Side-chain swaps in a minibinder against a MoaF-like protein

The target is a MoaF-like domain-containing protein from Enterococcaceae.

Target sequence: MKSNPFEGKSAEIKFDSGLQFRIDFLPDNQLRWTSIREEDAGATDVESIHFEEYPGGIYSIDWVEESGLCVSYTVDVPNNYVKSFMTFTDENYRGGRRPFTHEGPFHFITENS

Starting binder: MKEFLKYLKERPEYSLLELIVIGQIFMEENNLTEKEEAFFKEEFAHVIEVGKKHAAARKAARQ

Computed backbone of the complex, before any changes:
């Protein structure tokens, strides 16, 4: 099993869409996302992710939700930034999947601060 | 707006994250006034609560 250097860390993401999440990186290539913006605060789930490391401190983090929602994060750790590509259910789009992208600051956080 | 919110509540197959994204896209696409946006956010919180109940029910059913 490939080592995941994010394991045991947490991060905050503030997407330019207004969505904000806390991400807890768990053992066994899992993460827990928790919405932190007021209108959906506390919404959370655990995902099994595909994690890949690239040169220059770039990482991909991908998962599929139980509904079929596909999420792909490209994380640029040196620049504290993440870009997200998703597809979600919409029968008016090709293959029944509507693409959506947003991006924003990505920062690891300290649980004891 | 109300028909859309009702539709989402009646579809238990949506994941919680999917509901959050769909709600955000609705706000971005409809150019809501500040008053309309505040109303939508308040009502969408109820959609999220129903979604949480659906997600919990699915997890319980897997046991």
């Amino acid at each position: 099993m490939k080592s995941n250097p994010f394991e045991g860390k947490s991060a905050e993401i503030k997407f330019d869409s207004g969505l904000q999440f806390r991400i807890d990186f768990l053992p066994d290539n899992q993460l827990r996302w928790t919405s932190i913006r007021e209108e959906d605060a506390g919404a959370t789930d655990v995902e099994s992710i595909h994690f890949e490391e690239y040169p220059g401190g770039i990482y991909s983090i991908d998962w599929v939700e139980e509904s079929g929602l596909c999420v792909s994060y490209t994380v640029d750790v040196p620049n504290n930034y993440v870009k997200s590509f998703m597809t979600f259910t919409d029968e008016n789009y090709r293959g029944g999947r509507r693409p959506f992208t947003h991006e924003g600051p990505f920062h690891f956080i300290t649980e004891n601060s | 707006m109300k028909e859309f919110l009702k539709y989402l509540k009646e579809r238990p197959e949506y994941s919680l994250l999917e509901l959050i994204v769909i709600g955000q896209i609705f706000m971005e696409e409809n150019n809501l006034t500040e008053k309309e946006e505040a109303f939508f956010k308040e009502e969408f919180a109820h959609v999220i609560e129903v979604g949480k109940k659906h997600a919990a029910a699915r997890k319980a059913a897997r046991q």

All structures and outcomes here are computed, not measured, with each swap's effect inferred from a predicted interface.

1. What's the binding verdict on E28D+E29L? The binder's Glu28 grazes target Ser17, and its Glu29 forms a salt bridge with target Arg98. The prediction is indifferent: no real change, so the start remains the running best. Asp28 makes no lasting contact and Leu29 only brushes Arg98, suggesting that this bridge is dispensable.

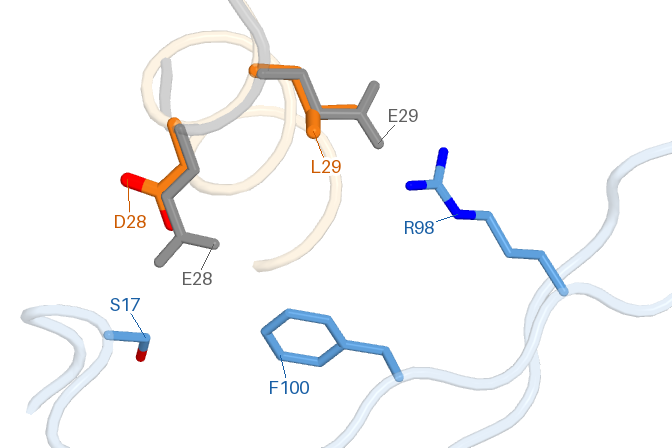
E28D+E29L near target Ser17, Arg98 and Phe100, with old side chains gray, new ones orange and target residues blue. The close-ups each come from a single predicted structure, whose polar contacts are dashed; the text follows the consensus of the predictions, so the two can differ.

2. Is P12T+S15T a favorable change? In the binder's loop, Pro12 has no stable partner and Ser15 rests against target Glu65. It is predicted to be neutral, and neither swap is kept. Thr15 hydrogen-bonds to Glu65 and touches target Ser67, but contacts lost elsewhere may offset that gain.

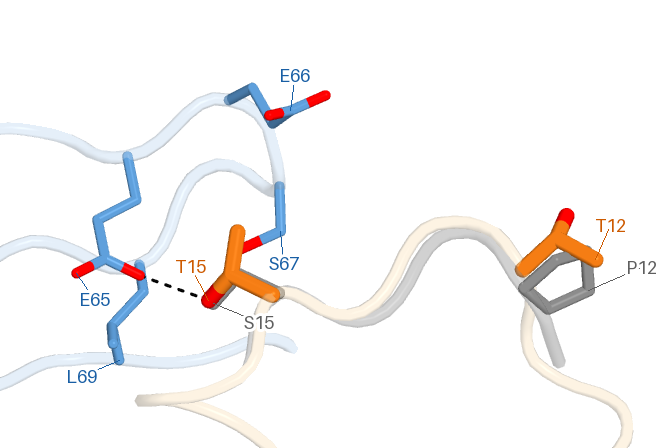
P12T+S15T beside target Glu65, Glu66 and Ser67.

3. Would I regret ordering I20W+K41S? Binder Ile20 nestles against target Leu19, Trp33 and Asp40, while Lys41 pairs with target Glu39. Probably, since predicted binding gets worse. The binder cannot be placed reliably, so its new contacts are unknown; tryptophan may be too bulky for the space isoleucine fills.

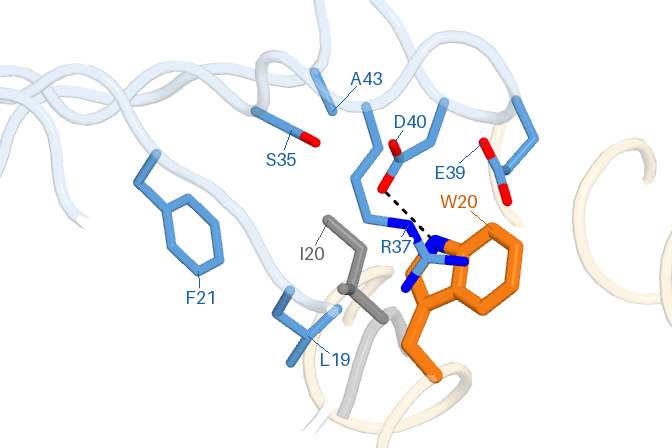
I20W among target Leu19, Phe21 and Asp40.

4. Does S15T+A45K at least match the running best? Ser15 touches target Glu65, and Ala45, on the binder's third helix, has no regular partner. Yes, it is predicted to surpass it, and both swaps carry forward. Thr15 again hydrogen-bonds to Glu65, while Lys45 reaches target Glu38 and Glu39, forming a salt bridge with Glu38. Since S15T brought no gain alongside P12T, the positive charge at this acidic patch is the likelier contributor.

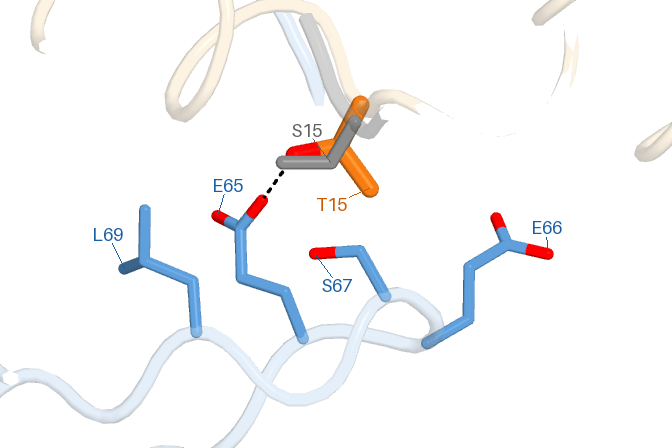
S15T beside target Glu65, Glu66 and Ser67.

5. What's the verdict on E13D+R58E? Binder Glu13 skims target Ser67, and Arg58, on the third helix, forms a salt bridge with target Glu66. Unfavorable: predicted binding is weaker. Asp13 still skims Ser67, but Glu58 holds no contact, plausibly because an acid now faces another acid.

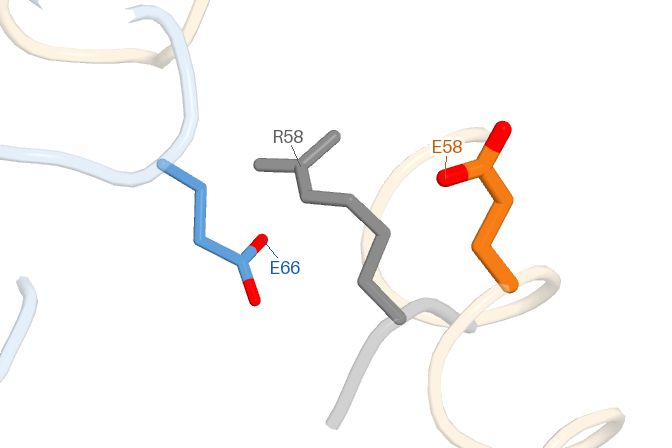
R58E near target Glu66.

6. Would T15L+M27Y favor binding? Binder Thr15 hydrogen-bonds to target Glu65, while Met27 just reaches target Arg37 and Glu39. No, the prediction is unfavorable. Leu15 lies against target Glu66 and Ser67 without that hydrogen bond, and Tyr27 finds no partner. This polar patch may prefer a small hydroxyl side chain, though either swap could be responsible.

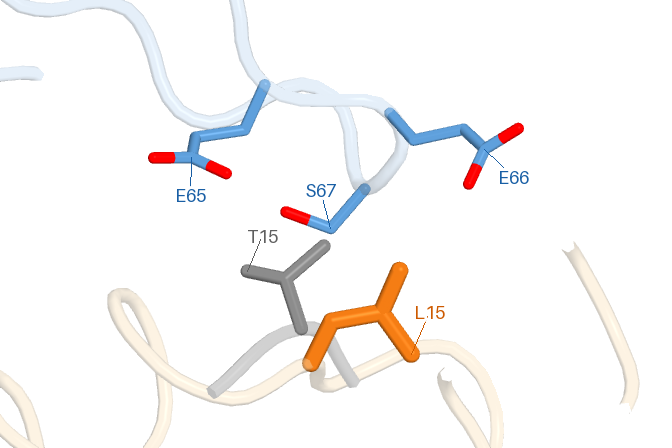
T15L beside target Glu65, Glu66 and Ser67.

7. Is I20H+K41N an order I'd regret? Binder Ile20 sits among target Leu19, Phe21, Trp33 and Asp40, and Lys41 touches target Glu39. Probably: modelled binding gets far worse. No dependable arrangement emerges. Polar histidine may suit this largely hydrophobic patch poorly, although Lys41 is again replaced at the same time.

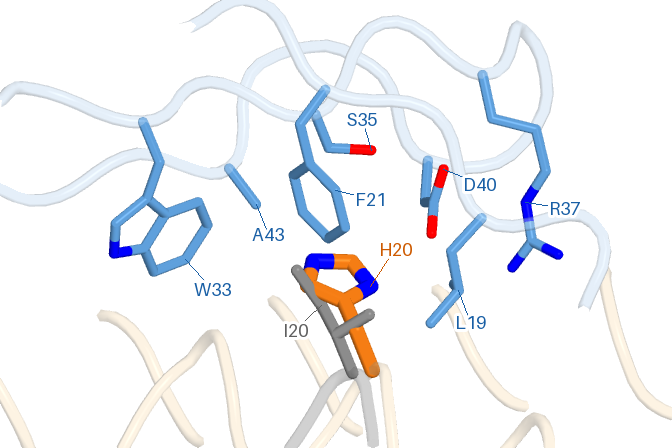
I20H among target Leu19, Phe21, Trp33 and Asp40.

8. With the running best as the bar, does L16W+K41S clear it? Binder Leu16 leans on target Trp33 and Ala43, and Lys41 on target Glu39. No, it is predicted to fall far short. The binder's placement is too uncertain to explain why, but tryptophan might crowd the start of its second helix.

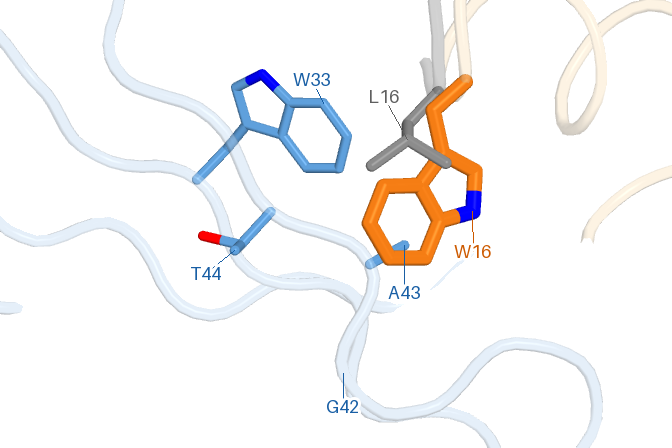
L16W near target Trp33, Ala43 and Thr44.

9. How does binding fare with K2L+K45A? Lys2, on the binder's first helix, has no lasting target contact, whereas Lys45 bridges to target Glu38. Unfavorably: it is expected to weaken. Neither new residue engages the target. Binder Lys41 regains a salt bridge with target Glu39, which apparently does not make up for losing Lys45.

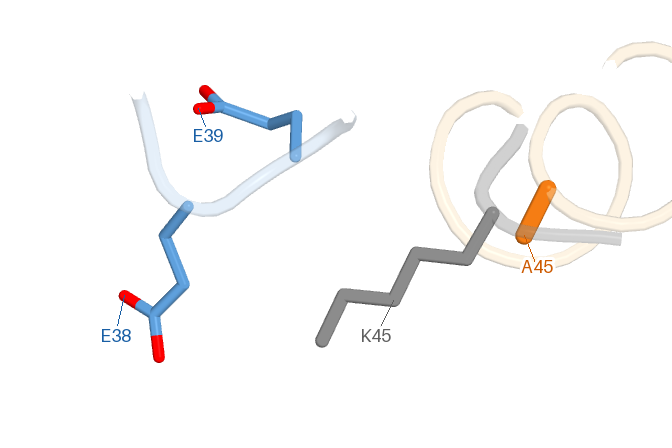
K45A near target Glu38 and Glu39.

10. Is K45A+K59R a change for the better? Binder Lys45 contacts target Glu38 and Glu39, while Lys59 currently has no steady partner. No, it is computed to be unfavorable. Arg59 bonds to target Asp45 and the Thr44 backbone, but Ala45 loses the acidic patch. Both candidates that remove Lys45 suffer, which points to its value.

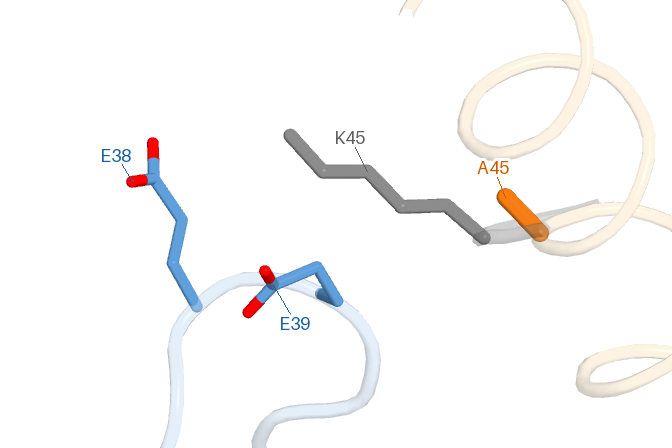
K45A beside the target's Glu38 and Glu39.

11. Would I be sorry to order E18I+R58K? Binder Glu18 hydrogen-bonds to target Ser67 and touches Leu69, while Arg58 pairs with target Glu66. Probably, as predicted binding drops sharply. The complex is too uncertain for contacts to be read. Lysine preserves the charge at 58, so losing Glu18's polar tip seems the likelier cause.

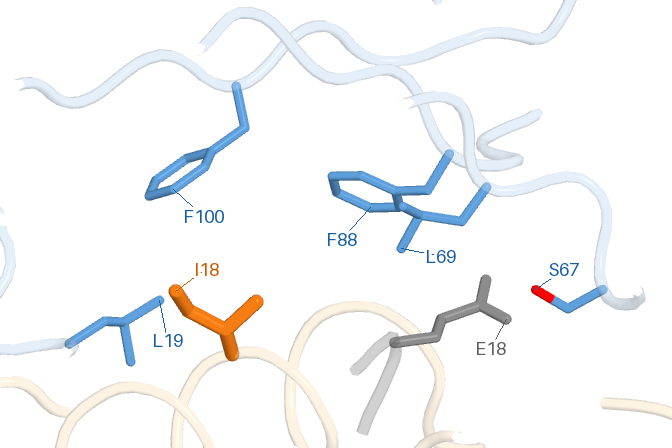
E18I, laid onto the earlier design's pose, near target Ser67, Leu69 and Phe88.

12. Can L16H+K41T equal the running best? Binder Leu16 meets target Trp33 and Ala43, and Lys41 meets target Glu39. No, the prediction falls short. Both replacements keep those neighbors, and His16 adds a hydrogen bond to the target's Thr44 backbone. However, binder Ile20 loses target Leu19 and Lys45 loses its salt bridge, which may outweigh the additions.

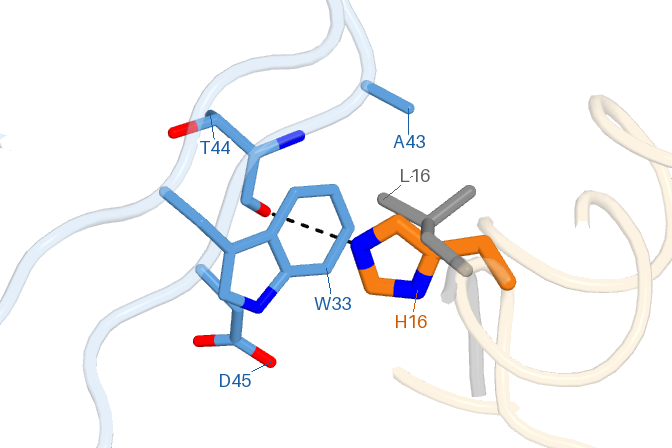
L16H among target Trp33, Ala43, Thr44 and Asp45.

13. What's the binding verdict on I25V+E28L? On the binder's second helix, Ile25 touches target Phe88, Arg98 and Phe100, while Glu28 grazes target Ser17 and Phe100. Favorable: predicted binding is stronger, and this becomes the running best. Val25 keeps both phenylalanines, and Leu28 settles against Ser17. A nonpolar residue at 28 may suit this edge of the aromatic patch, but the swaps' effects cannot be separated.

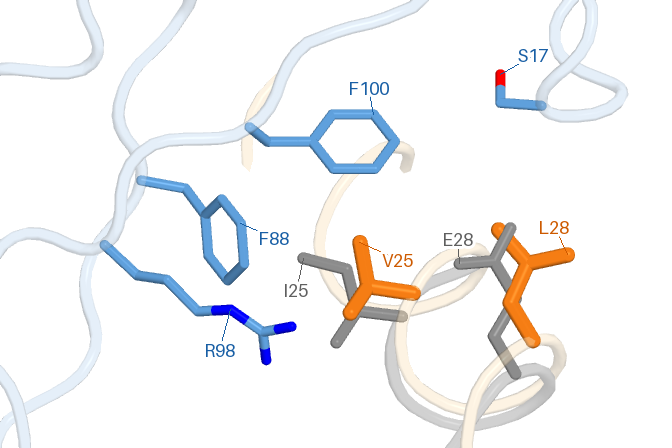
I25V+E28L near target Ser17, Phe88, Arg98 and Phe100.

14. Is I22R+Q24R favorable for binding? Binder Ile22 rests on target Phe88; Gln24 touches target Leu19 and hydrogen-bonds to target Arg37 and the Ser17 backbone. Yes, the prediction is favorable, and both swaps join the running best. Arg22 keeps Phe88 and adds a hydrogen bond to the target's Thr89 backbone. Arg24 keeps Ser17 and Leu19, despite lying near the like-charged Arg37. Arginine's combination of nonpolar stem and polar tip may explain the gain.

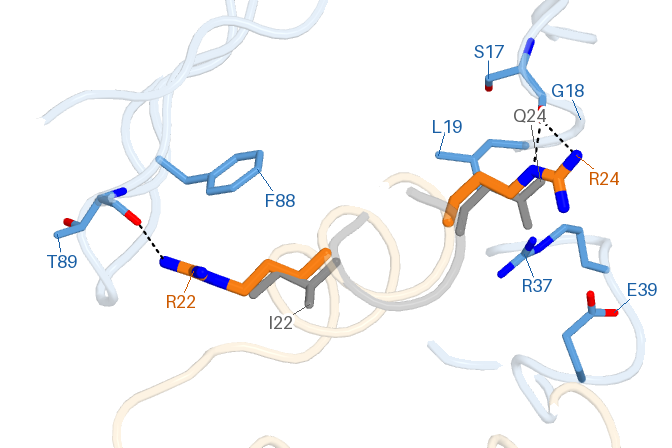
I22R+Q24R among target Ser17, Leu19, Arg37, Phe88 and Thr89.

15. Would I regret choosing R24V+I48V? Binder Arg24 bonds to the target's Ser17 backbone, and Ile48 touches target Asp40. Not really: predicted binding is about unchanged, and the running best stands. Val24 contacts target Ser17, Leu19 and Phe100, while Val48 meets target Asp40 and Ala41. Added packing and less charge repulsion may balance the lost hydrogen bond.

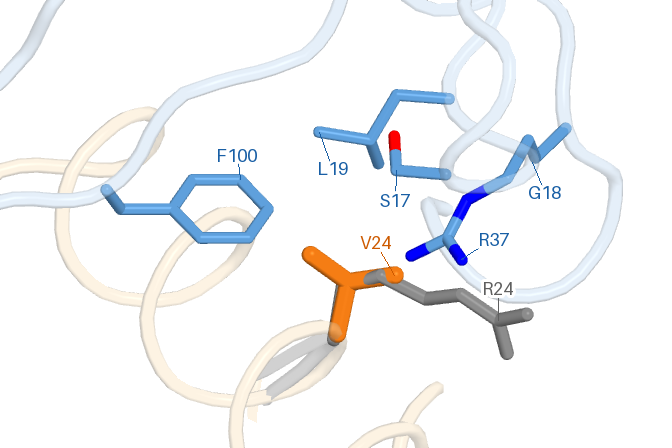
R24V near target Ser17, Leu19, Arg37 and Phe100.

16. Does R22I+R24D clear the bar set by the running best? Binder Arg22 engages target Phe88 and Thr89, and Arg24 engages target Ser17 and Leu19. No, it is predicted to miss by a wide margin. Asp24 gains a salt bridge with target Arg37, yet both arginines' hydrogen bonds to the target backbone disappear. Losing the Thr89 bond from position 22, or putting an acid against Leu19, may cost more than the bridge returns.

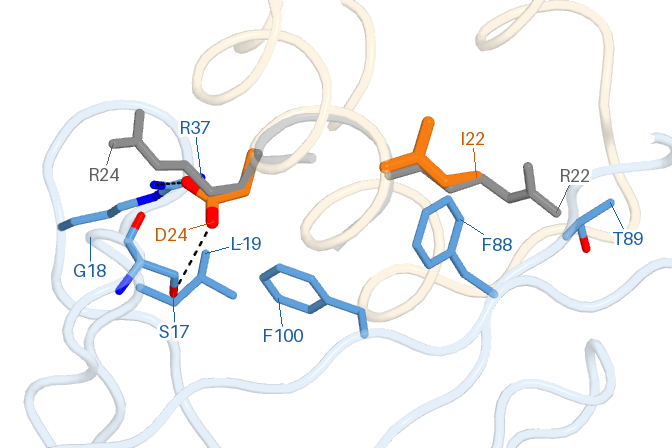
R22I+R24D among target Ser17, Leu19, Arg37, Phe88 and Thr89.

17. Where does R22D+L28S leave binding? Binder Arg22 contacts target Phe88 and Thr89, and Leu28 covers target Ser17 and Phe100. Weaker, according to the prediction. Asp22 still touches Phe88 but lacks the backbone hydrogen bond, and Ser28 makes no consistent contact. Either loss could account for the decline.

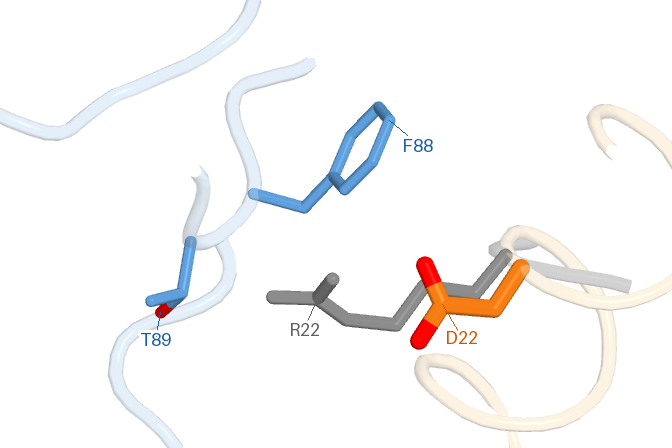
R22D beside target Phe88 and Thr89.

18. Could L16F+E18Y be a favorable change? Binder Leu16 lies against target Trp33 and Ala43, and Glu18 hydrogen-bonds to target Ser67. No, it is modelled as strongly unfavorable. Phe16 keeps the same neighbors and Tyr18 meets target Leu69 and Phe88, but hydrogen bonds to Ser67 vanish, as does binder Arg22's bond to target Thr89. The bulky rings may disrupt this polar network.

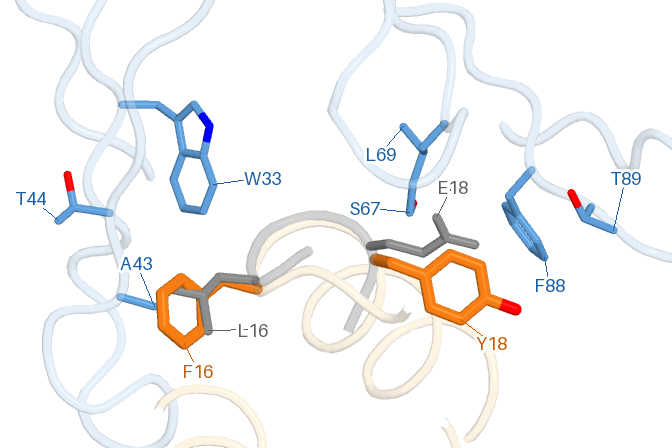
L16F+E18Y near target Trp33, Ala43, Ser67, Leu69 and Phe88.

19. Is E13H+F44Y something I'd regret ordering? Binder Glu13 brushes target Ser67, and Phe44 rests on target Glu39. Probably, since binding is expected to worsen. His13 still brushes Ser67, and Tyr44 adds hydrogen bonds to target Arg37 and Asp40. Its neighbor Lys45, however, loses target Glu38, so the new bonds may come at the expense of a more useful one.

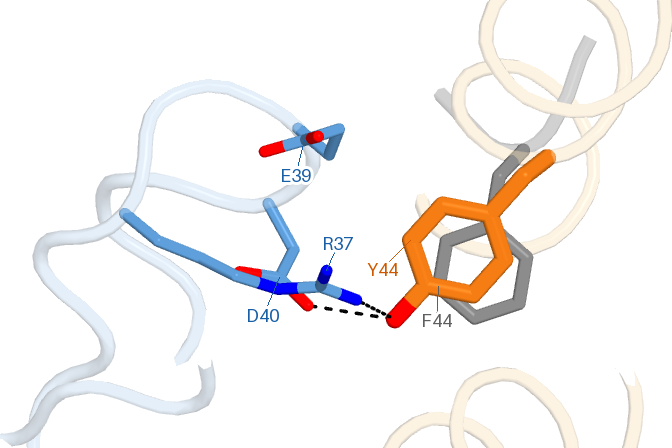
F44Y near target Arg37, Glu39 and Asp40.

The overall best is candidate 14, which carries S15T+I22R+Q24R+I25V+E28L+A45K. Its interface is confidently modelled, and its predicted binding is far better than the start's.

Final binder: MKEFLKYLKERPEYTLLELIVRGRVFMLENNLTEKEEAFFKEEFKHVIEVGKKHAAARKAARQ

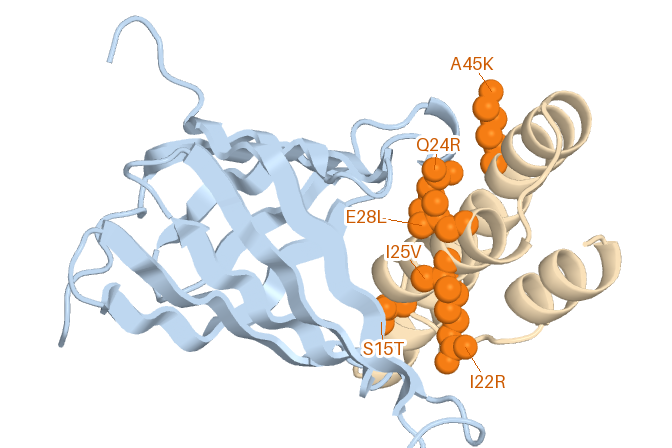
The final complex, with the target pale blue, the binder pale orange and side chains that differ from the start as orange spheres.

The predictions favor a binder whose second helix lays aliphatic side chains across the target's strands. Binder Leu16, Leu17 and Ile20 gather around target Trp33, while Val21, Val25 and Leu28 cover the patch around target Phe88 and Phe100. At the rim, they favor a small hydroxyl residue at 15 and glutamate at 18 for target Glu65 and Ser67, and arginine at 22 to reach the target's Thr89 backbone. Position 24 appears to accept arginine or valine. On the third helix, positive Lys45 and Arg58 complement target Glu38 and Glu66.

Because the swaps come in pairs, the cautions are inferences. The predictions disfavor aromatic rings, histidine included, at binder positions 16 and 20, along with isoleucine or tyrosine at 18, acids at 22, 24 or 58, and removal of Lys45. Every candidate replacing Lys41 also fares worse, though always alongside a swap at 16 or 20. An added hydrogen bond or salt bridge is no guarantee of better predicted binding, especially when it displaces contacts already in place.